A methionine in a loop of the bacterial septation protein SpoVG sits at the center of this binding site, beside β-strands that mix greasy and charged side chains. Our binder is a nanobody, numbered sequentially along its chain rather than by an antibody scheme.

Target: MQIRVKIHKVFQNTGAMKAVASVTVDEAFAIHGVKLIETNAGRFASMPNEIRKDKDGNEVHRDVCHPVSSSARKEFEDALFAAYDEVVAVKAE

Starting nanobody: EVQLVESGGGLVQAGDSLRLSCTASGRSVSNYFVAWFRQAPGKEREFVSVIHSRFGATDYADSVRGRFSISADSAKNTVYLQMNSLKPEDTAVYYCAVDLDDNSYDYLSDEKYKHWGQGTQVTVSS

The two are predicted to dock like this:
């Protein structure tokens, strides 16, 4: 799977959202609104999502798209993290 | 169908502080970028600050960084802009805006925001 990441913004605050990115898969599909989230538990990609209400009236977030296997998720996230780490390293210099 | 209402504007002296509020109704805005823009007479509307409450992201225009602080109270569906050390050049109509598309990555551009409040006037005299 070919993954290309464009980091649109890096946040330099103490909040969990570290970056907003677009991800192109196999030179064929672009996914916008991908967010790099870092908490005490680690880093993950937050996919573009919709707020829906479940049958109990609670708000839930449903991904519009997502990697469909653990290996695909790892490839997606590794590319996102690498792109972020490179951008942050350049800005720190 | 979100509605935004700004409040807290007024006439103040240079060096004073003001706190603006932007209260949203119709839906929760915490999962989206909510931004403040301002427009001085004869100038284009410019980005001031943005917050994403769910994940705690904030950003500021360089002209206000260190003086303004953006925050949110998600239980009240309200975003605040604390403006300290106000200068005459901060005089403008201040607008809040929300982008309800979860693919928004260009939050600095006012063209991405489709939902705007009516604005609140801030006037800083020397």
């Amino acid at each position: 799977m070919q993954i290309r990441v464009k980091i649109h913004k890096v946040f330099q605050n103490t909040g969990a959202m570290k970056a907003v990115a677009s991800v192109t898969v196999d030179e064929a599909f672009a996914i916008h609104g991908v967010k790099l989230i870092e908490t005490n538990a680690g880093r993950f990609a937050s996919m573009p999502n919709e707020i829906r209400k479940d049958k109990d009236g609670n708000e839930v977030h449903r991904d519009v798209c997502h990697p469909v296997s653990s290996s695909a998720r790892k490839e997606f996230e590794d590319a996102l993290f690498a792109a972020y780490d490179e951008v942050v390293a350049v800005k720190a210099e | 169908e979100v509605q935004l209402v700004e409040s807290g504007g007024g006439l103040v002296q240079a060096g004073d502080s003001l706190r603006l509020s932007c209260t949203a109704s119709g839906r929760s805005v915490s999962n989206y970028f909510v931004a403040w823009f301002r427009q001085a007479p004869g100038k284009e509307r410019e980005f001031v600050s943005v917050i994403h409450s769910r994940f705690g992201a904030t950003d500021y225009a360089d002209s206000v960084r260190g003086r303004f602080s953006i925050s949110a109270d998600s239980a009240k569906n309200t975003v605040y802009l604390q403006m300290n050390s106000l200068k005459p050049e901060d005089t403008a109509v201040y607008y809040c805006a929300v982008d309800l598309d979860d693919n928004s990555y260009d939050y600095l551009s006012d063209e991405k925001y489709k939902h705007w409040g009516q604005g609140t006037q801030v006037t800083v005299s020397s």

That methionine, target M17, is surrounded by binder F33, H52, F55 and A57. Every structure and outcome here comes from prediction, with nothing measured at the bench. Each mutant is built on and compared with the reference, the best design so far.

## Mutant 1: Y32->F

Binder Y32, in CDR1, rests against target I51. With phenylalanine here, predicted binding is weaker. The ring still meets I51, so the contacts don't explain why losing the hydroxyl matters.

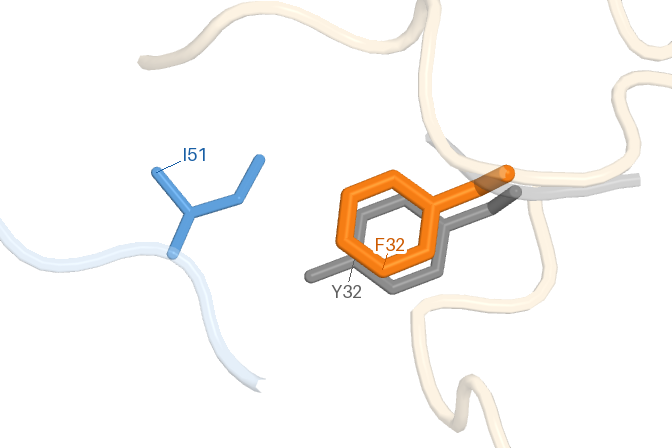
Y32->F beside target I51, with the old side chain gray, the new one orange and target residues blue. Only one of the repeated predictions is pictured each time, with dashes for its possible hydrogen bonds; the description keeps to bonds found in a majority of the models.

## Mutant 2: R54->H

In CDR2, R54 lies against target H61 and hydrogen-bonds to it. Predicted affinity decreases, and the mutant cannot be placed reliably. Histidine may be too short to make arginine's bond.

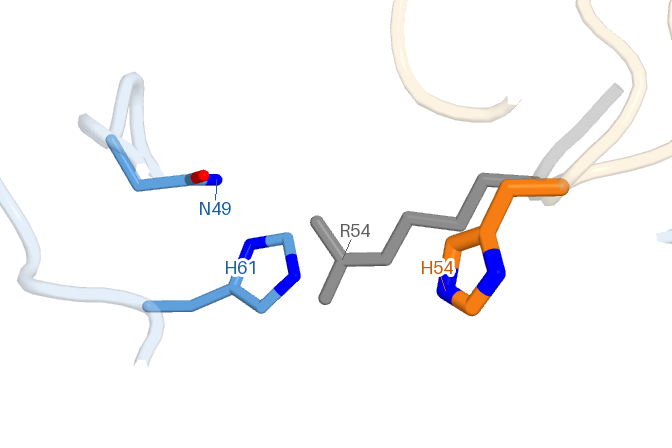
R54->H with target N49 and H61.

## Mutant 3: H52->D/G56->T

Binder H52 touches target M17, while G56 grazes target N13 and G15. The predicted effect is strongly negative, leaving no trustworthy pose. A charge beside methionine could be costly, as could a branched residue where glycine lets CDR2 turn, but the two cannot be separated.

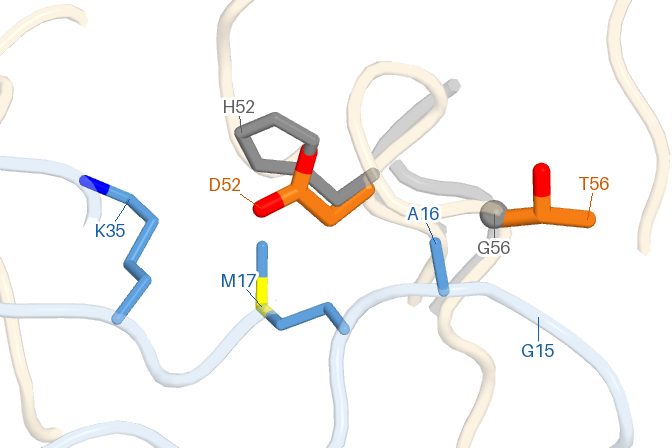
H52->D/G56->T laid onto the reference pose, near target G15, A16, M17 and K35.

## Mutant 4: R54->H/D102->N

The histidine edit at the H61 contact returns, paired with one in CDR3. There, D102 forms a salt bridge with target K35, touches P48 and hydrogen-bonds to N49. Predicted binding is weaker and the pose uncertain. Asparagine cannot form a salt bridge, but R54->H is unfavorable alone, so the second edit's share is unclear.

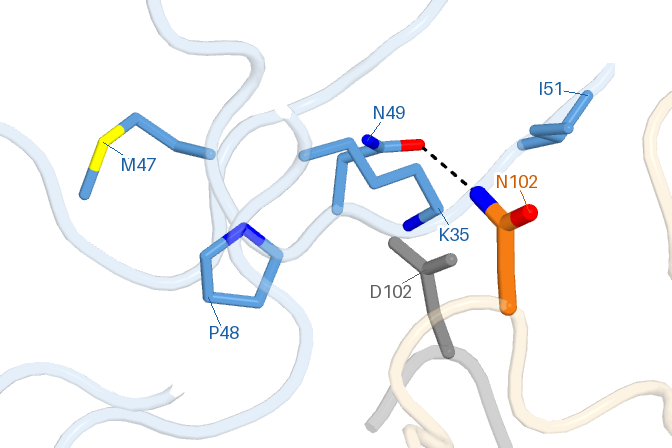
D102->N among target K35, P48 and N49.

## Mutant 5: R54->L

Leucine now replaces the arginine that bonds to target H61. This is predicted to destabilize the complex, with no dependable pose. Since histidine also falls short, the position probably needs both reach and a hydrogen-bond donor.

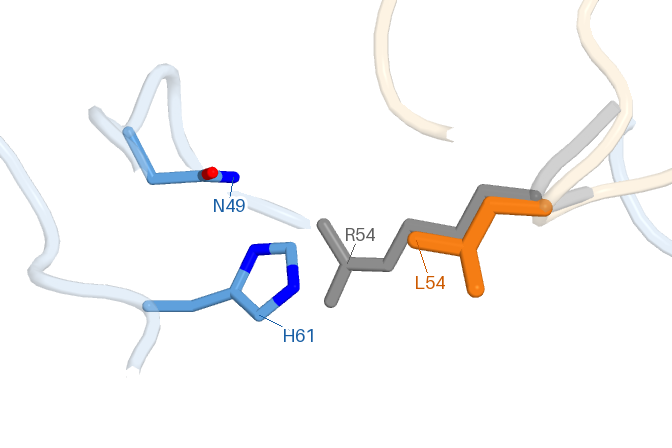
R54->L near target N49 and H61.

## Mutant 6: F55->T/D102->R

Binder F55 pairs its backbone with target A16 and M17 and sets its ring against M17, K35, I37 and S46. D102 is the salt-bridge partner of K35. Predicted affinity decreases sharply, and no convincing pose emerges. Removing the ring and putting a positive charge next to lysine are both plausible causes.

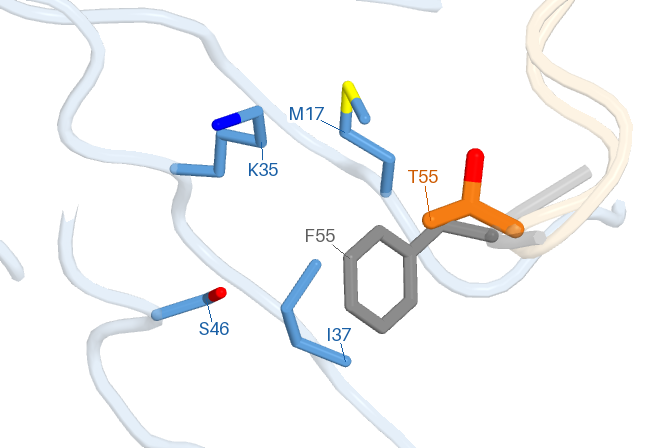
F55->T laid onto the reference pose, with target M17, K35, I37 and S46.

## Mutant 7: N31->T/T58->F

N31, in CDR1, hydrogen-bonds to target N49 and touches I51 and H61. T58, in CDR2, hydrogen-bonds to target N13. Predicted binding is much weaker, and the placement is unreliable. Either edit could disrupt a polar contact.

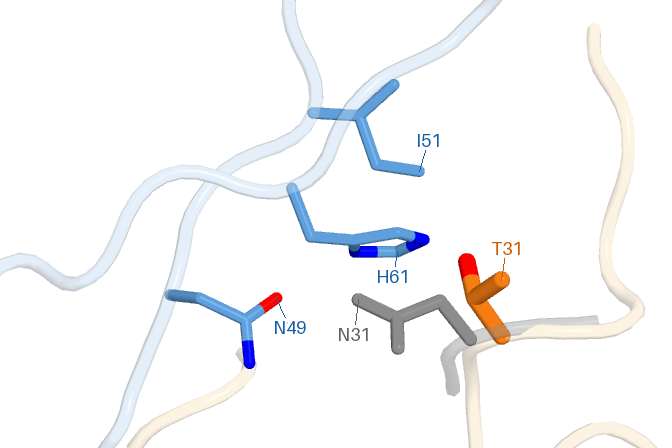
N31->T beside target N49, I51 and H61.

## Mutant 8: F33->L/N103->S

Binder F33 covers target F11, M17 and V20, while N103 leans on target H32. The pair is predicted to destabilize the complex greatly, and the pose is unresolved. Leucine may cover that hydrophobic patch less fully, though serine could share the blame.

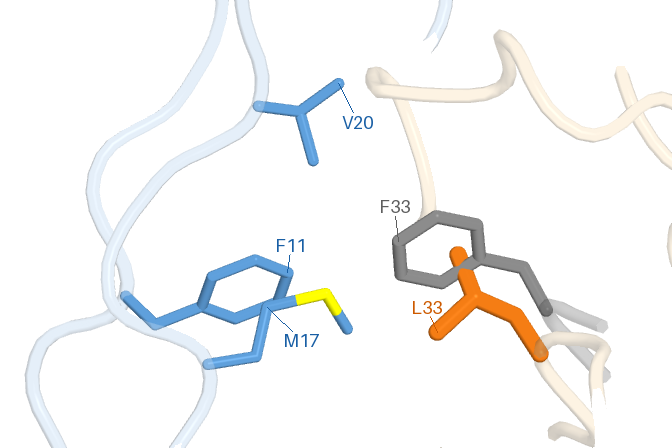
F33->L with target F11, M17 and V20.

## Mutant 9: N31->H

This time the asparagine that bonds to target N49 changes alone. The predicted effect is negative, again without a reliable pose. A ring may fit poorly where the small amide sits among target N49, I51 and H61.

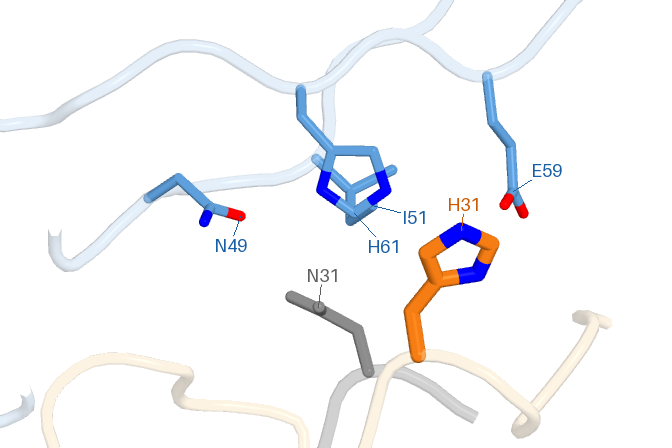
N31->H near target N49, I51, E59 and H61.

## Mutant 10: F55->W

The ring lying against target M17, K35, I37 and S46 grows to an indole. Predicted binding is stronger. W55 keeps the backbone bonds and the M17 and I37 contacts, and trades K35 and S46 for target F44. The larger ring probably buries more hydrophobic surface. This mutant becomes the reference.

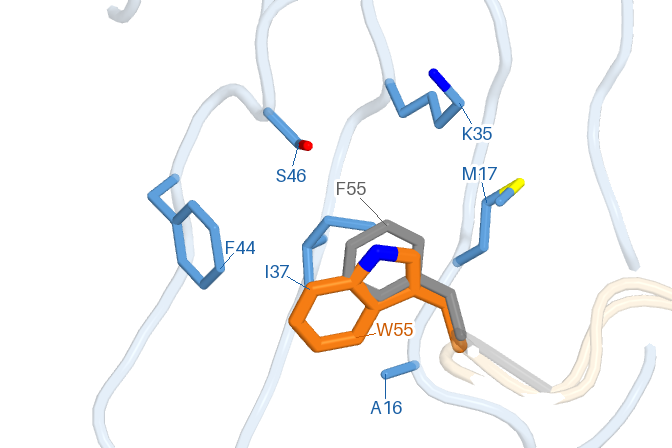
F55->W among target M17, K35, I37, F44 and S46.

## Mutant 11: Y107->F

In CDR3, Y107 lies against target K9 and F11. Predicted affinity increases, and the edit is kept. F107 holds both contacts, while binder D59, already salt-bridged to K9, now also nestles against it. A ring without a hydroxyl may better suit F11 and the lysine's hydrocarbon stem.

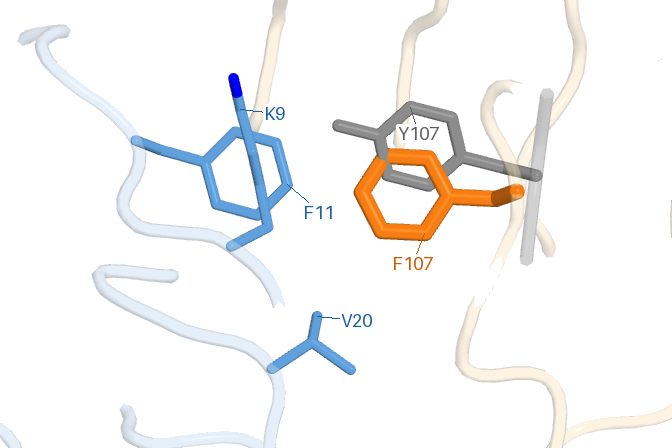
Y107->F with target K9, F11 and V20.

## Mutant 12: N103->D

The asparagine resting on target H32 becomes an acid. Predicted binding is essentially unchanged. D103 only brushes target H32 and G33, while binder S104 gains contact with target V20, perhaps compensating. The reference keeps N103.

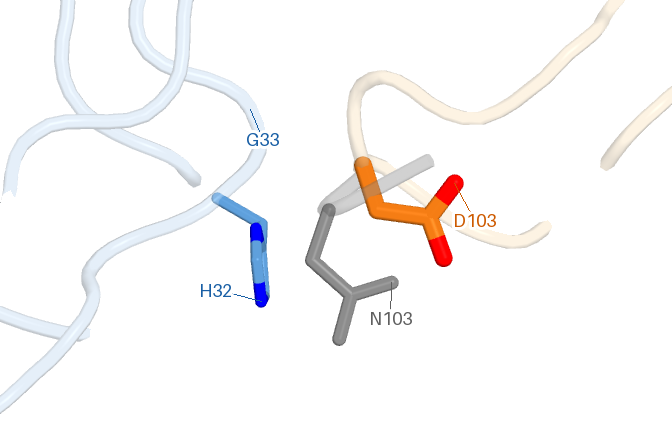
N103->D beside target H32 and G33.

## Mutant 13: W55->Y

Tyrosine replaces the tryptophan touching target M17, I37 and F44. Predicted affinity decreases. Y55 retains the backbone bonds and adds a hydrogen bond to target S46, but misses F44, as phenylalanine did. Hydrophobic reach seems worth more here than the extra bond, and W55 stays.

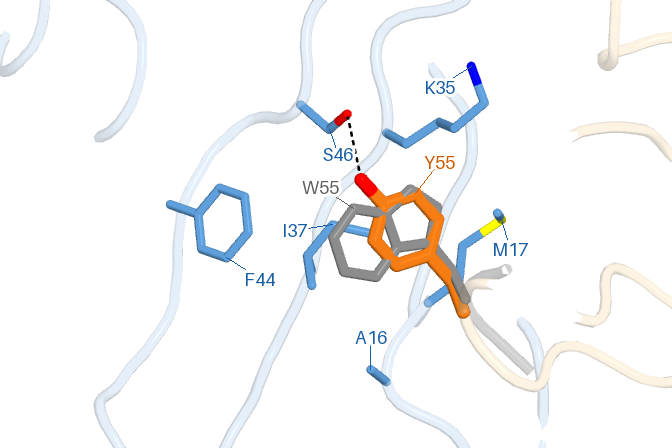
W55->Y among target M17, I37, F44 and S46.

## Mutant 14: N31->I/D99->A

N31 bonds to target N49, whereas D99, in CDR3, has no lasting target contact. The predicted effect is large and negative. I31 merely skims target I51. Binder S30 and Y32 gain contacts with I51, but F33 leaves target F11, and W55 and D102 lose bonds to the backbones of target M17 and N49. Such scattered changes suggest a shifted binder, and either edit could be responsible.

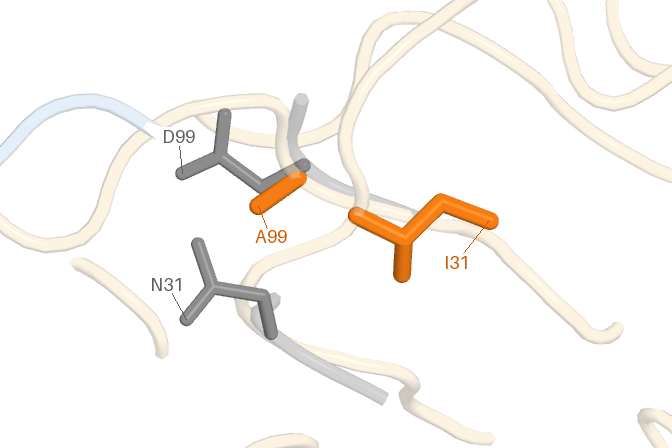
N31->I/D99->A, with the old binder laid onto the new pose and no target residue close enough to draw.

## Mutant 15: F107->L

Leucine replaces the ring lying against target K9 and F11. Predicted affinity stays about level. L107 keeps F11 but not K9, and binder D102 loses its bonds to target N49. A nonpolar contact with F11 may be enough here. F107 remains in the reference.

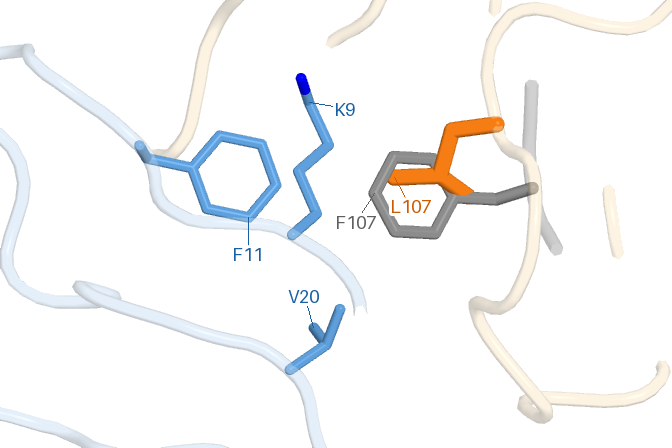
F107->L with target K9, F11 and V20.

## Mutant 16: S104->D

S104, in CDR3, makes only glancing contact with target V20 and G33. The edit is predicted to stabilize the complex, and it is carried forward. D104 itself has no persistent target contact. Binder R54 gains a hydrogen bond to target N49, while D102 loses its bonds there and Y105 loses a contact with target H32. These changes don't clearly explain the gain, which may come from loop shape or charge.

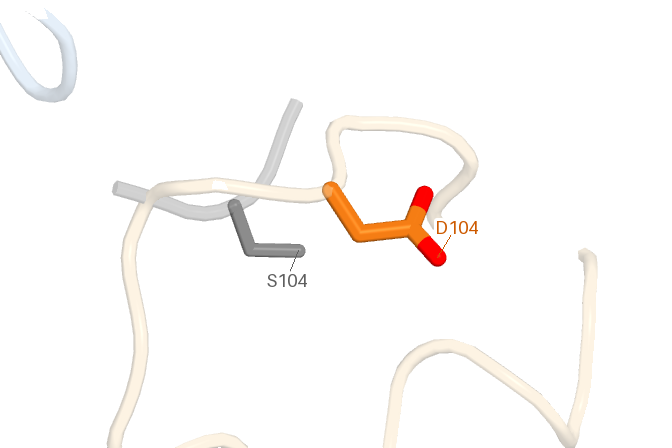
S104->D, with the old binder laid onto the new pose and no target residue within drawing range.

## Mutant 17: S28->T/L108->I

S28, in CDR1, just reaches target E59, and L108, in CDR3, has no stable contact. The predicted effect is positive, so both edits join the reference. T28 hydrogen-bonds to E59 and touches target I51, plausibly using its hydroxyl for one and its methyl for the other. Binder Y105 also regains its contact with target H32. I108 makes no steady contact, but an indirect contribution cannot be excluded.

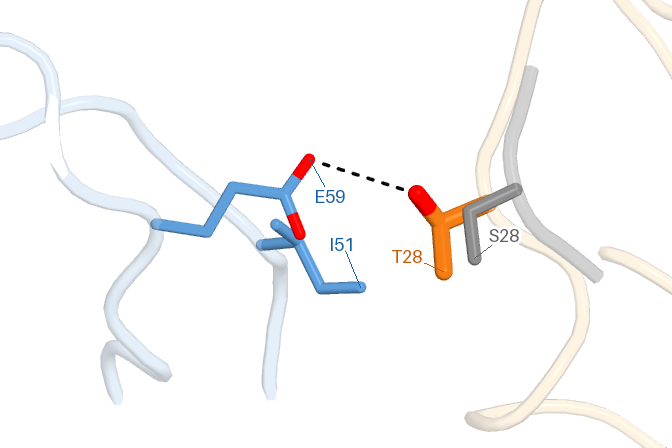
S28->T beside target I51 and E59.

## Mutant 18: D102->P

By now, D102's contact is its salt bridge with target K35. Proline makes predicted binding far weaker. P102 only grazes target G33 and K35, binder Y105 loses hydrogen bonds to target H32 and G33, and T28 slips off I51. The lost charge probably matters, though proline may also distort CDR3.

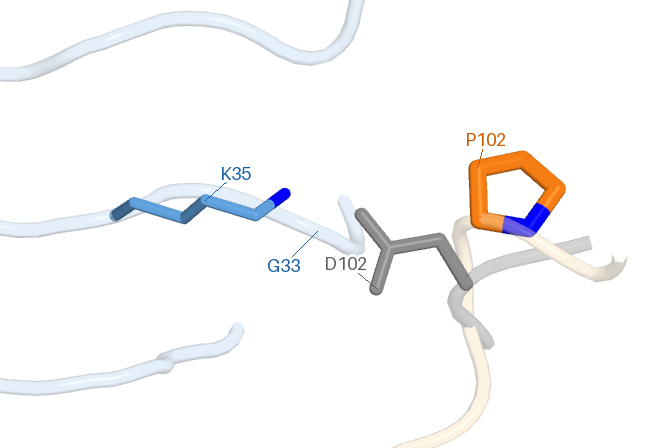
D102->P near target G33 and K35.

## What SpoVG asks of a binder

The best design is mutant 17, carrying S28->T/F55->W/S104->D/Y107->F/L108->I. Its modelled interface is confident, and its predicted binding is much stronger than the starting design's.

Final nanobody: EVQLVESGGGLVQAGDSLRLSCTASGRTVSNYFVAWFRQAPGKEREFVSVIHSRWGATDYADSVRGRFSISADSAKNTVYLQMNSLKPEDTAVYYCAVDLDDNDYDFISDEKYKHWGQGTQVTVSS

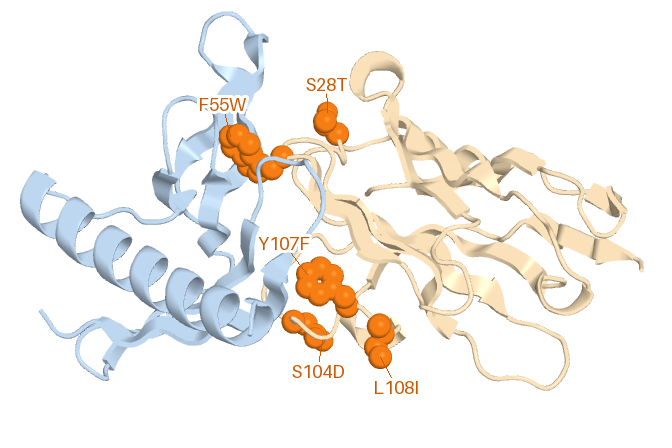
The final complex, with the target pale blue, the binder pale orange and side chains that differ from the start as orange spheres.

The predictions favor hydrophobic cover around target M17. Tryptophan does best at binder position 55, reaching target I37 and F44 while its backbone pairs with A16 and M17. Binder F33, H52 and A57 complete that cover, though none was changed alone. Position 107 favors a nonpolar side chain against target F11, with phenylalanine and leucine about equal.

Around this core, the predictions favor specific polar partners: binder D102 for target K35, and the long R54 and compact N31 for target N49 and H61. The final model also pairs binder D59 with target K9 and Y105 with H32, both untested. T28 appears to suit target I51 and E59, although it arrived with I108, and D104 helps without a steady contact.

The predictions argue against shortening R54, putting histidine at 31 or proline at 102, and removing the hydroxyl of Y32. At 55, they discourage giving up hydrophobic reach for an extra hydrogen bond.